# Mutations at the interface between a nanobody and an Aliidongia DUF1488 protein

## The starting design

The target was a DUF1488 domain-containing protein from Aliidongia, possibly a single domain of it, and the binder was a 116-residue nanobody (VHH).

Target sequence: MPIFTFPDDAEWDDELRAVVFSVEVGEYRGQIRVPRSLFQSLLPVSPTPEACVEAFHLERARFEQAVERRIRERRLSPDGNIDLSIADLKQ

Starting nanobody, numbered sequentially along the chain: EVQLQASGGGLVQAGGSLRLSCAASRSLPPYAVSGWYRQAPGKQRELVASISRLFPPNYPDSVKGRFAISRDNAENTVYLQMNSLKPEDTAVYYCNTRESRDNEFWGQGTQVTVSS

Backbone model:
Amino acid sequence: MPIFTFPDDAEWDDELRAVVFSVEVGEYRGQIRVPRSLFQSLLPVSPTPEACVEAFHLERARFEQAVERRIRERRLSPDGNIDLSIADLKQ
Amino acid sequence: EVQLQASGGGLVQAGGSLRLSCAASRSLPPYAVSGWYRQAPGKQRELVASISRLFPPNYPDSVKGRFAISRDNAENTVYLQMNSLKPEDTAVYYCNTRESRDNEFWGQGTQVTVSS
Repeated sequence: MPIFTFPDDAEWDDELRAVVFSVEVGEYRGQIRVPRSLFQSLLPVSPTPEACVEAFHLERARFEQAVERRIRERRLSPDGNIDLSIADLKQ
Repeated sequence: EVQLQASGGGLVQAGGSLRLSCAASRSLPPYAVSGWYRQAPGKQRELVASISRLFPPNYPDSVKGRFAISRDNAENTVYLQMNSLKPEDTAVYYCNTRESRDNEFWGQGTQVTVSS
């Protein structure tokens, strides 16, 4: 079983309009993007960057599991990173 | 500070059931995310269930359909119903609750042993 490491580096990226964090497994180093639109579909209020980051931290285990699944299934984005969608969280 | 007390582990035959409980020392905010993790010797700790206000309960494929997480706010307790247990479910089970980025609390482990 490969070991996944998730550094504590999540932050808002204004250019990507997303919460961005990292994953490490073996030699792979990936950037994960959780777009604001994903949080907009989940939060009961308007999703400020701060609200998105807080929601990420509260649900961190769910996001990390979704990333592990994407990597195990070899479903990376074309640039070798991962853009998460709501479908990744419905499992 | 929140103290979490995990209980309900034990020895069970394959195919059997157990219900784990995680009692909190005070009421938990409705936005808190609670979960159950397990760790077998020599293995990485893995999530087996989480429950939150925002999402349906979350399970890995290895336990989906067999395990069910639930939350009783009146009793400040989170439960894990484990059915159709297999020897590979043998592990120490830990509950946790996260109330914010910096407020994550873990319970003591409870041993679950499933004999063939």

All structures and outcomes described here came from computational prediction and assessment of the interface, not from measurement.

The starting design sat against a largely helical surface of the target. In CDR1, V33 packed against target L58 and E59. In CDR2, S52 hydrogen-bonded to target E59, and F55 lay against target L42, E59, R62 and L89. The backbone of binder P56 hydrogen-bonded to target R62, while binder N58 rested on that arginine and hydrogen-bonded to target Q65. In CDR3, R98 and R101 both hydrogen-bonded to target H57, R98 through the histidine's backbone.

Each candidate carried one nanobody mutation and was compared with the parent sequence, the best design up to that point.

## The CDR loops around target L58, E59 and R62

Y31F, in CDR1, came out behind the starting design in the prediction. The tyrosine had only grazed target L58, and with phenylalanine the complex could not be modelled confidently. The mutation removed just a hydroxyl group, and that faint contact did not explain the loss.

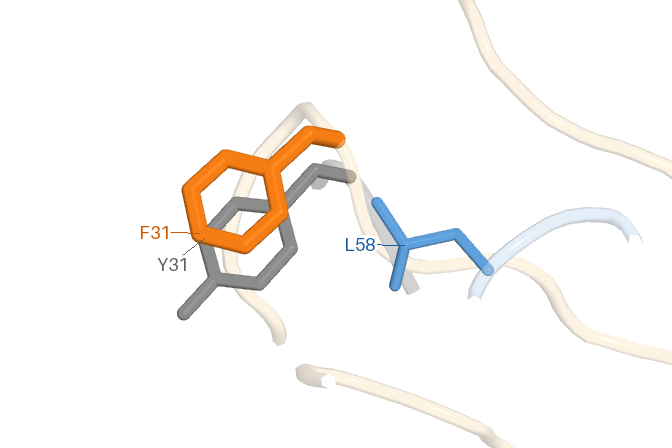
Y31F beside target L58, with the old side chain in gray, the new one in orange and the target residue in blue. The close-ups each come from a single predicted structure, whose polar contacts are dashed; a bond that most other predictions lack is treated as absent in the text.

With N58E, in CDR2, predicted binding was essentially unchanged. The asparagine had engaged target R62 and Q65, whereas the glutamate made no lasting contact and the nanobody adopted a different pose. An acid might have been expected to pair with the arginine, but no such salt bridge formed. The parent sequence was retained.

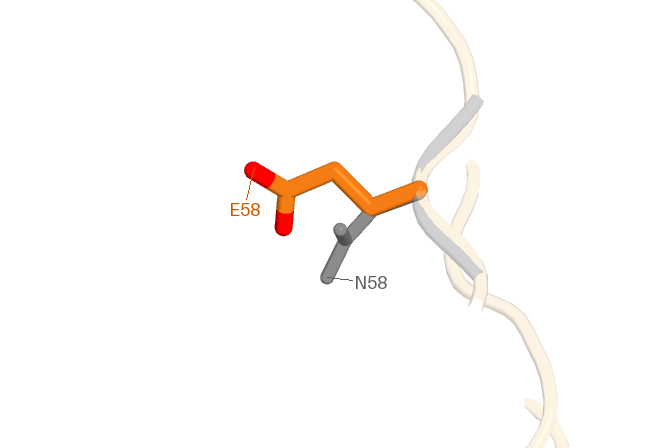
N58E, with the old binder superimposed on the new pose and no target residue near enough to draw.

The CDR2 mutation P57Y was predicted to weaken binding. The proline had made only marginal contact with target R62, and the tyrosine candidate had no reliable pose. Because proline restricts the backbone, it may have mattered mainly by shaping the loop that presented binder F55 and P56.

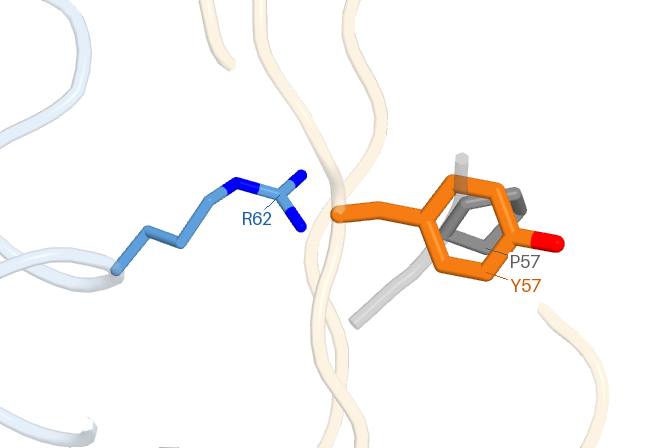
P57Y near target R62, with the candidate superimposed on the parent's pose.

S100H, in CDR3, was expected to reduce affinity. The serine had sat lightly against target E54 and L58, and histidine left the nanobody's placement uncertain. An imidazole ring may have been too bulky for that spot.

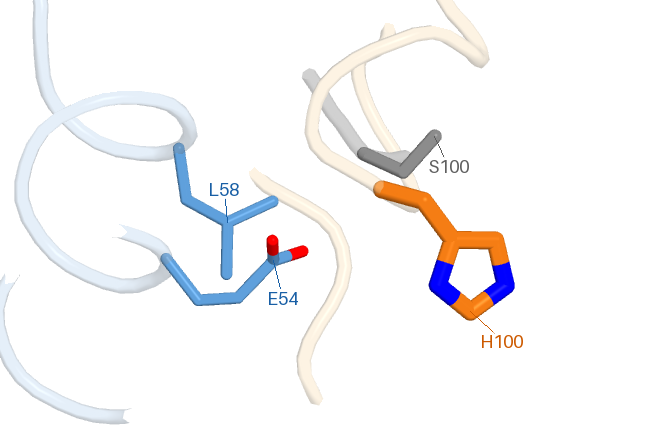
S100H beside target E54 and L58.

Predicted binding was reduced by F55Y in CDR2. The phenylalanine had packed against target L42, E59, R62 and L89, and no dependable complex emerged with tyrosine. Leucines and the hydrocarbon stems of charged residues suit a nonpolar ring, so the added hydroxyl may have lacked either room or a hydrogen-bonding partner.

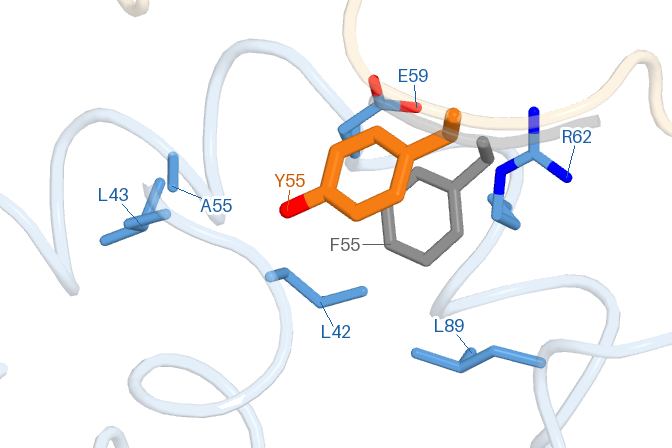
F55Y among target L42, L43, A55, E59, R62 and L89, with the candidate overlaid on the parent's pose.

S52D, also in CDR2, came out about level with the parent sequence in the prediction and was not kept. The serine's hydrogen bond to target E59 gave way to a salt bridge between the aspartate and target R74, in a different pose. Repulsion from E59 plausibly encouraged the move, and the new ion pair brought no net advantage.

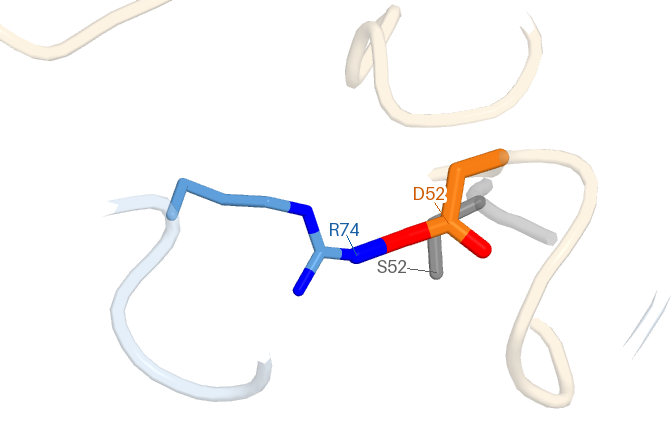
S52D and target R74, with the old binder overlaid on the new pose.

Y31P left predicted binding about the same. Like tyrosine, proline merely brushed target L58. Elsewhere, binder L54 gained packing against target L43, and binder D61 formed a salt bridge with target R69. In this arrangement position 31 apparently did not require an aromatic ring, although the contacts did not show why proline fared better than phenylalanine. The parent sequence kept its tyrosine.

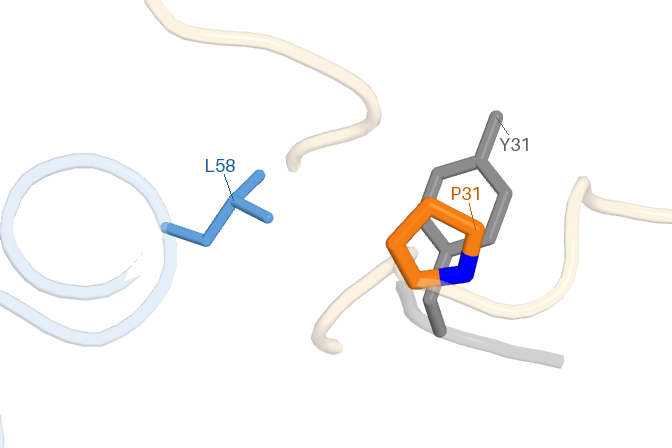
Y31P next to target L58.

The P57A candidate came out behind in the prediction. With alanine in place of the proline that had skimmed target R62, the pose was again unresolved. A small and a large replacement had now both fared worse, which pointed more to proline's backbone constraint than to side-chain size.

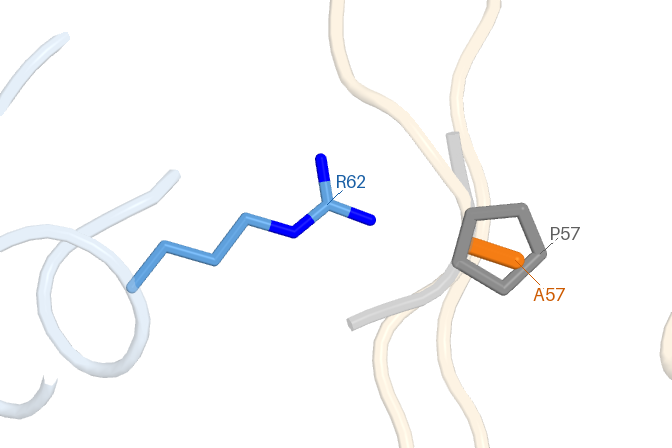
P57A next to target R62.

S100Y was predicted to weaken binding. The serine's light contact with target E54 and L58 was replaced by no trustworthy arrangement. As with histidine, the result suggested that a ring was hard to accommodate here, and that sparse contact need not mean spare room.

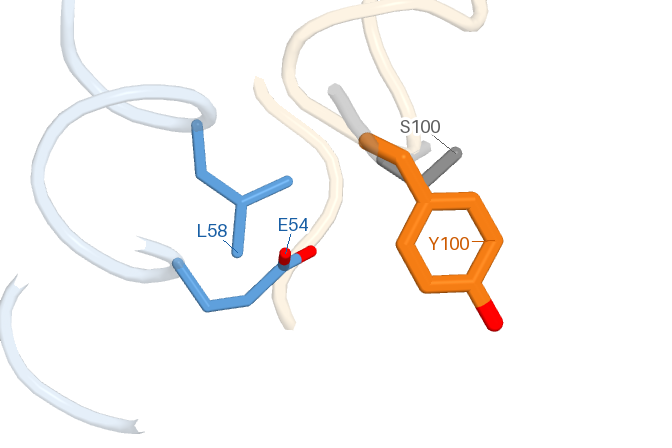
S100Y near target E54 and L58, with the candidate placed in the parent's pose.

For S50Y, in CDR2, the expected effect was reduced affinity. The serine had only just reached target R62, and the tyrosine candidate could not be positioned with confidence. The much larger side chain may have crowded the arginine, which binder F55, P56 and N58 already engaged.

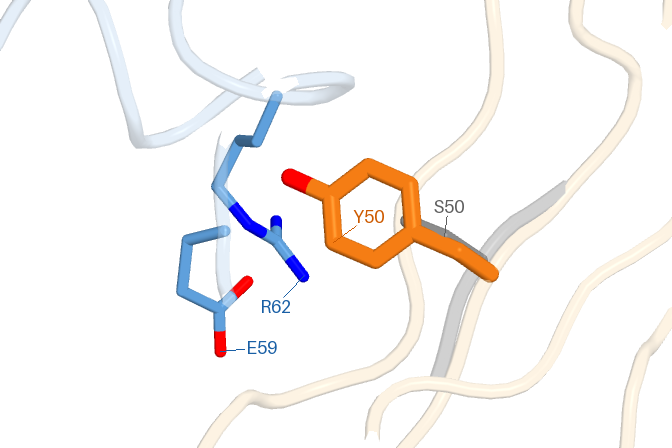
S50Y near target E59 and R62, with the candidate placed in the parent's pose.

## CDR2, CDR1 and the margins of the contact surface

Y59Q, in CDR2, was predicted to strengthen binding. The tyrosine had loosely touched target Q65, R69 and Q91, and the glutamine kept only a faint contact with Q91. The gains lay elsewhere, as binder L47 packed against target A61 and binder L54 against target L43. A slimmer, flexible side chain at this polar edge may have let the nanobody settle more closely. This candidate became the parent sequence.

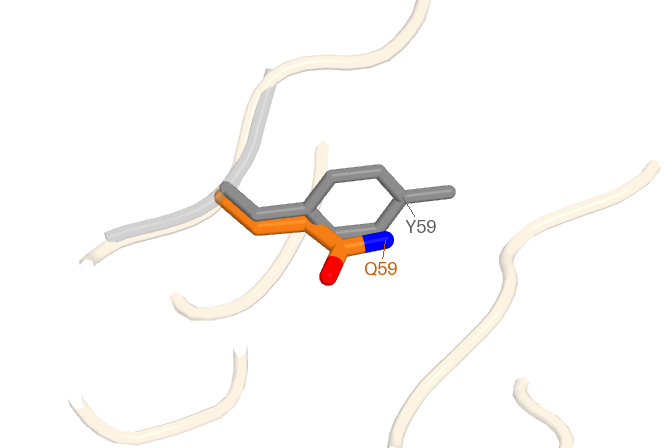
Y59Q, with no target residue close enough to be shown.

Y31F, now on the Y59Q background, came out behind in the prediction. The tyrosine had still only grazed target L58, and phenylalanine once more yielded no reliable complex. The penalty thus recurred in a second background, still unexplained by the contacts.

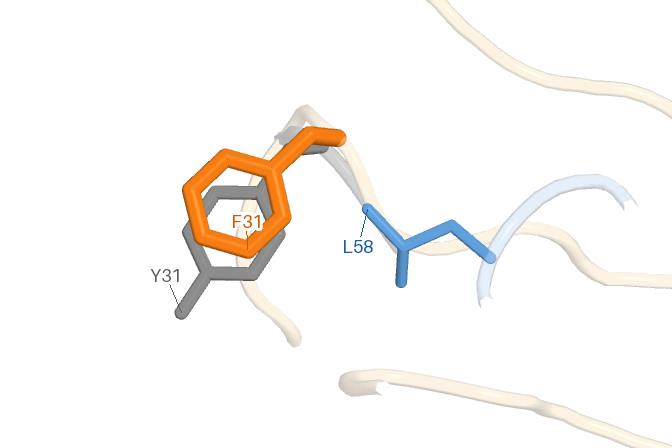
Y31F near target L58, with the candidate superimposed on the parent's pose.

With R53A, in CDR2, predicted binding was greatly improved. The arginine had held no stable contact with the target, and the alanine only lightly touched target L42 and L43, but the pose shifted. Binder P30 now packed against target P44, and binder Y31 gained target L43 and A51, lying against E54, A55 and L58 as well. Binder V33 lost its packing on target L58, binder L47 left target A61, and binder Q44 lost a hydrogen bond to the backbone of target F4.

A long, charged side chain is poorly suited to the neighborhood of two leucines, so removing it probably let CDR1 and CDR2 close onto this hydrophobic patch. The design carrying both Y59Q and R53A became the parent sequence.

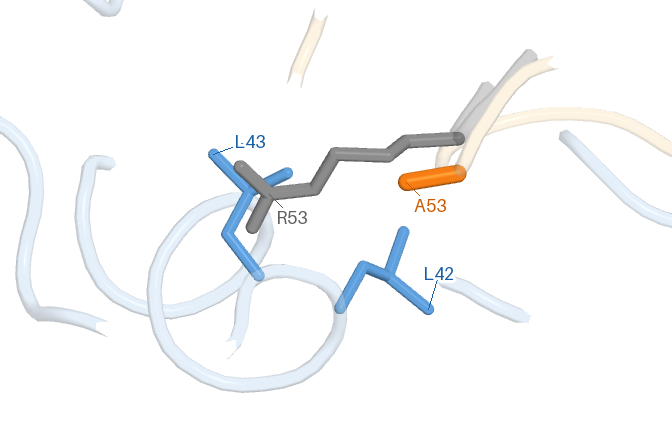
R53A beside target L42 and L43, with the old binder superimposed on the new pose.

## The surface around target L43, A55 and F63

Y31I was expected to reduce affinity sharply. In this parent the tyrosine spanned target L43, A51, E54, A55 and L58, and the isoleucine candidate had no well-defined pose. Although hydrophobic, a short, branched side chain probably could not cover the same surface as a flat ring.

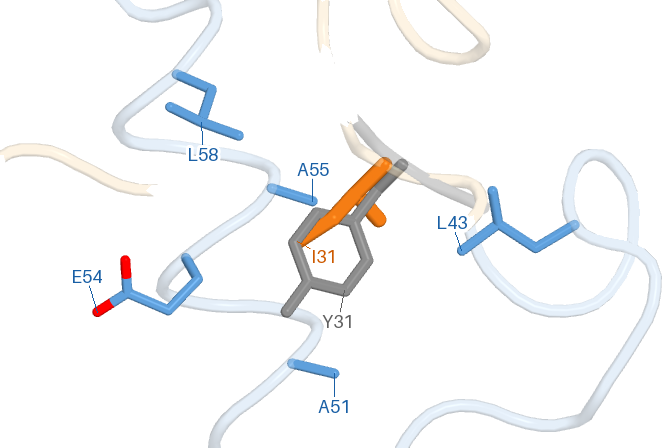
Y31I among target L43, A51, E54, A55 and L58, with the candidate overlaid on the parent's pose.

The F55S candidate came out far behind in the prediction. The phenylalanine had packed against target E59, R62, F63 and L89, while the serine made no persistent contact and the nanobody bound in another pose. Taken with F55Y, this suggested that the site called for a side chain both large and fully nonpolar.

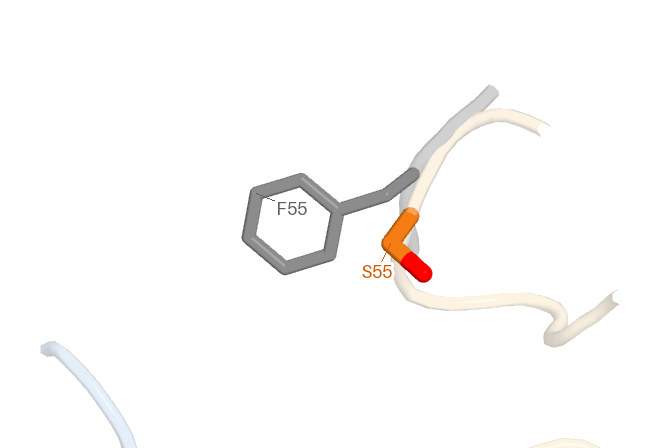
F55S, with the old binder overlaid on the new pose and no target residue within drawing range.

Y31L was predicted to weaken binding substantially. The tyrosine's broad packing, from target L43 to L58, had no confidently modelled counterpart with leucine. Moving the branch point outward relative to isoleucine did not help, consistent with a need for the ring's shape and reach in this pose.

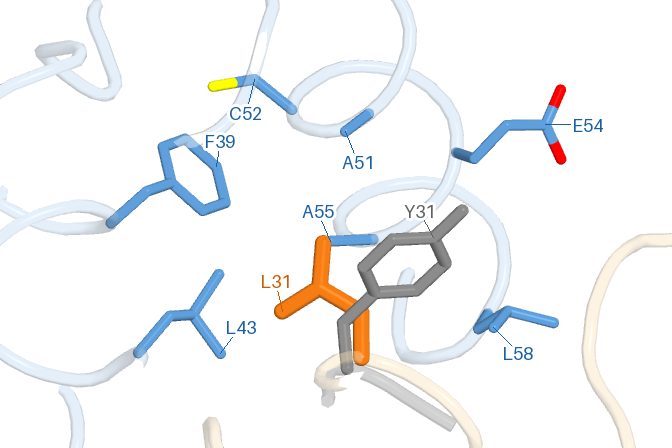
Y31L among target F39, L43, A51, C52, E54, A55 and L58, with the candidate placed in the parent's pose.

Predicted binding was greatly reduced by A32Y in CDR1. The alanine had made slight contact with target L58, and with tyrosine no convincing pose was found. A second large ring directly beside binder Y31 may have disturbed the loop or held it away from the target.

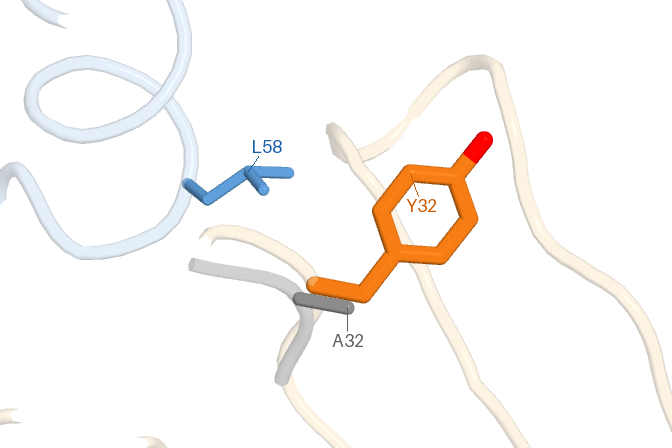
A32Y near target L58, with the candidate superimposed on the parent's pose.

For Y31R, the prediction was a large loss of affinity. Of the residues that tyrosine had covered, arginine reached only target L58, and weakly. The pose shifted, so that binder P30 left target P44 and binder L54 left target F39 and L42. Binder V33 regained target L58, binder Q44 regained the backbone of target F4, and the backbone of binder L47 hydrogen-bonded to target Q65. This partly resembled the arrangement before R53A, suggesting that a charged side chain could not hold CDR1 on the mostly nonpolar patch.

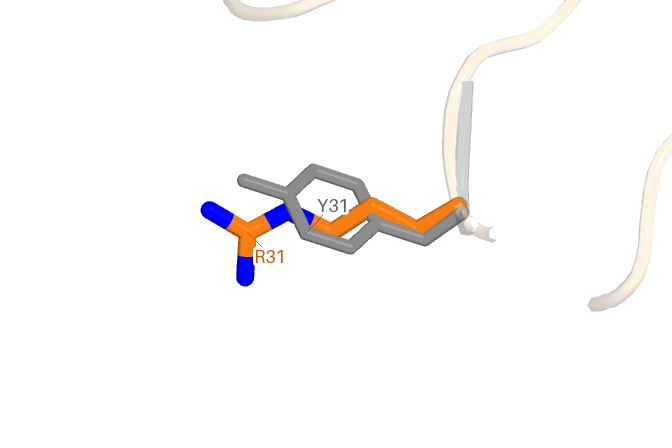
Y31R, with the old binder superimposed on the new pose and no target residue near enough to show.

Y31M came out far behind the parent sequence in the prediction. Methionine gave no dependable pose in place of the tyrosine's packing on target L43, A51, E54, A55 and L58. Length and flexible hydrophobicity were apparently no substitute for the rigid ring.

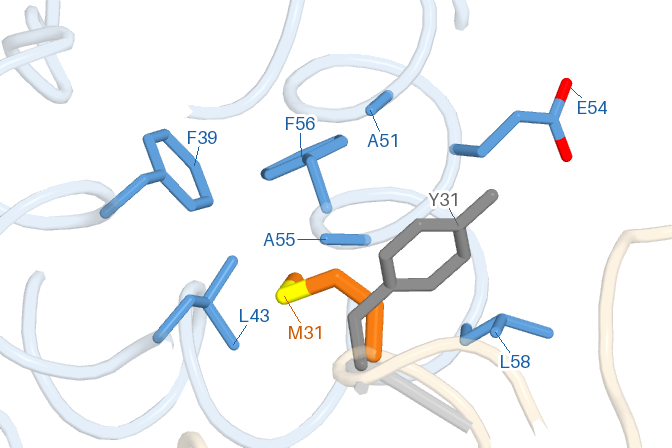
Y31M among target F39, L43, A51, E54, A55, F56 and L58, with the candidate overlaid on the parent's pose.

## The final design and what the target favors

The best design combined Y59Q and R53A. It came out far ahead of the starting design in the prediction, and its interface was modelled with confidence.

Final nanobody sequence: EVQLQASGGGLVQAGGSLRLSCAASRSLPPYAVSGWYRQAPGKQRELVASISALFPPNQPDSVKGRFAISRDNAENTVYLQMNSLKPEDTAVYYCNTRESRDNEFWGQGTQVTVSS

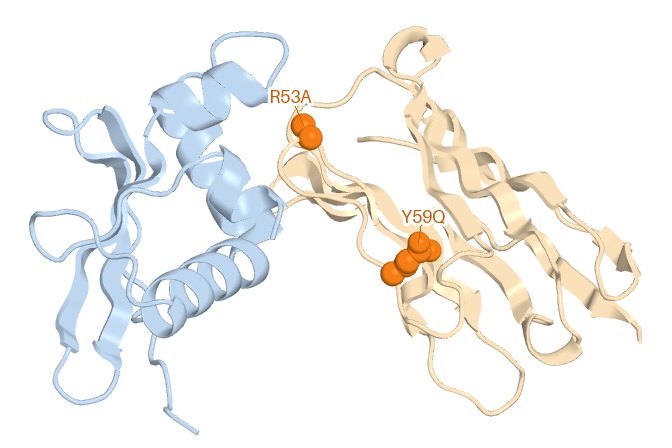
The whole final complex, with the target in pale blue, the binder in pale orange and the side chains that differ from the start as orange spheres.

The predictions favored a hydrophobic center built from CDR1 and CDR2. Binder position 31 was best served by tyrosine, lying across target L43, A51, E54, A55 and L58, and position 55 by phenylalanine, against target E59, R62, F63 and L89. Binder L54 covered target F39, L42, L43 and F63, and binder P30 met target P44, although neither position was varied.

Polar contacts surrounded this center. Binder S52 hydrogen-bonded to target E59, the backbone of binder P56 to target R62, and binder R98 to the backbone of target L58. Binder R101 formed a salt bridge with target E54 and a hydrogen bond with target H57.

Around these residues, the predictions favored compact side chains: alanine at binder positions 32 and 53, serine at 50 and 100, and proline at 57, along with glutamine over tyrosine at 59. Acids at 52 or 58 changed the pose without a predicted gain. The features to avoid were added rings at 32, 50 and 100, loss of proline 57, a hydroxyl-bearing side chain at 55, an aliphatic or charged replacement for Y31 in the final pose, and an unpaired arginine at 53 beside the target's leucines.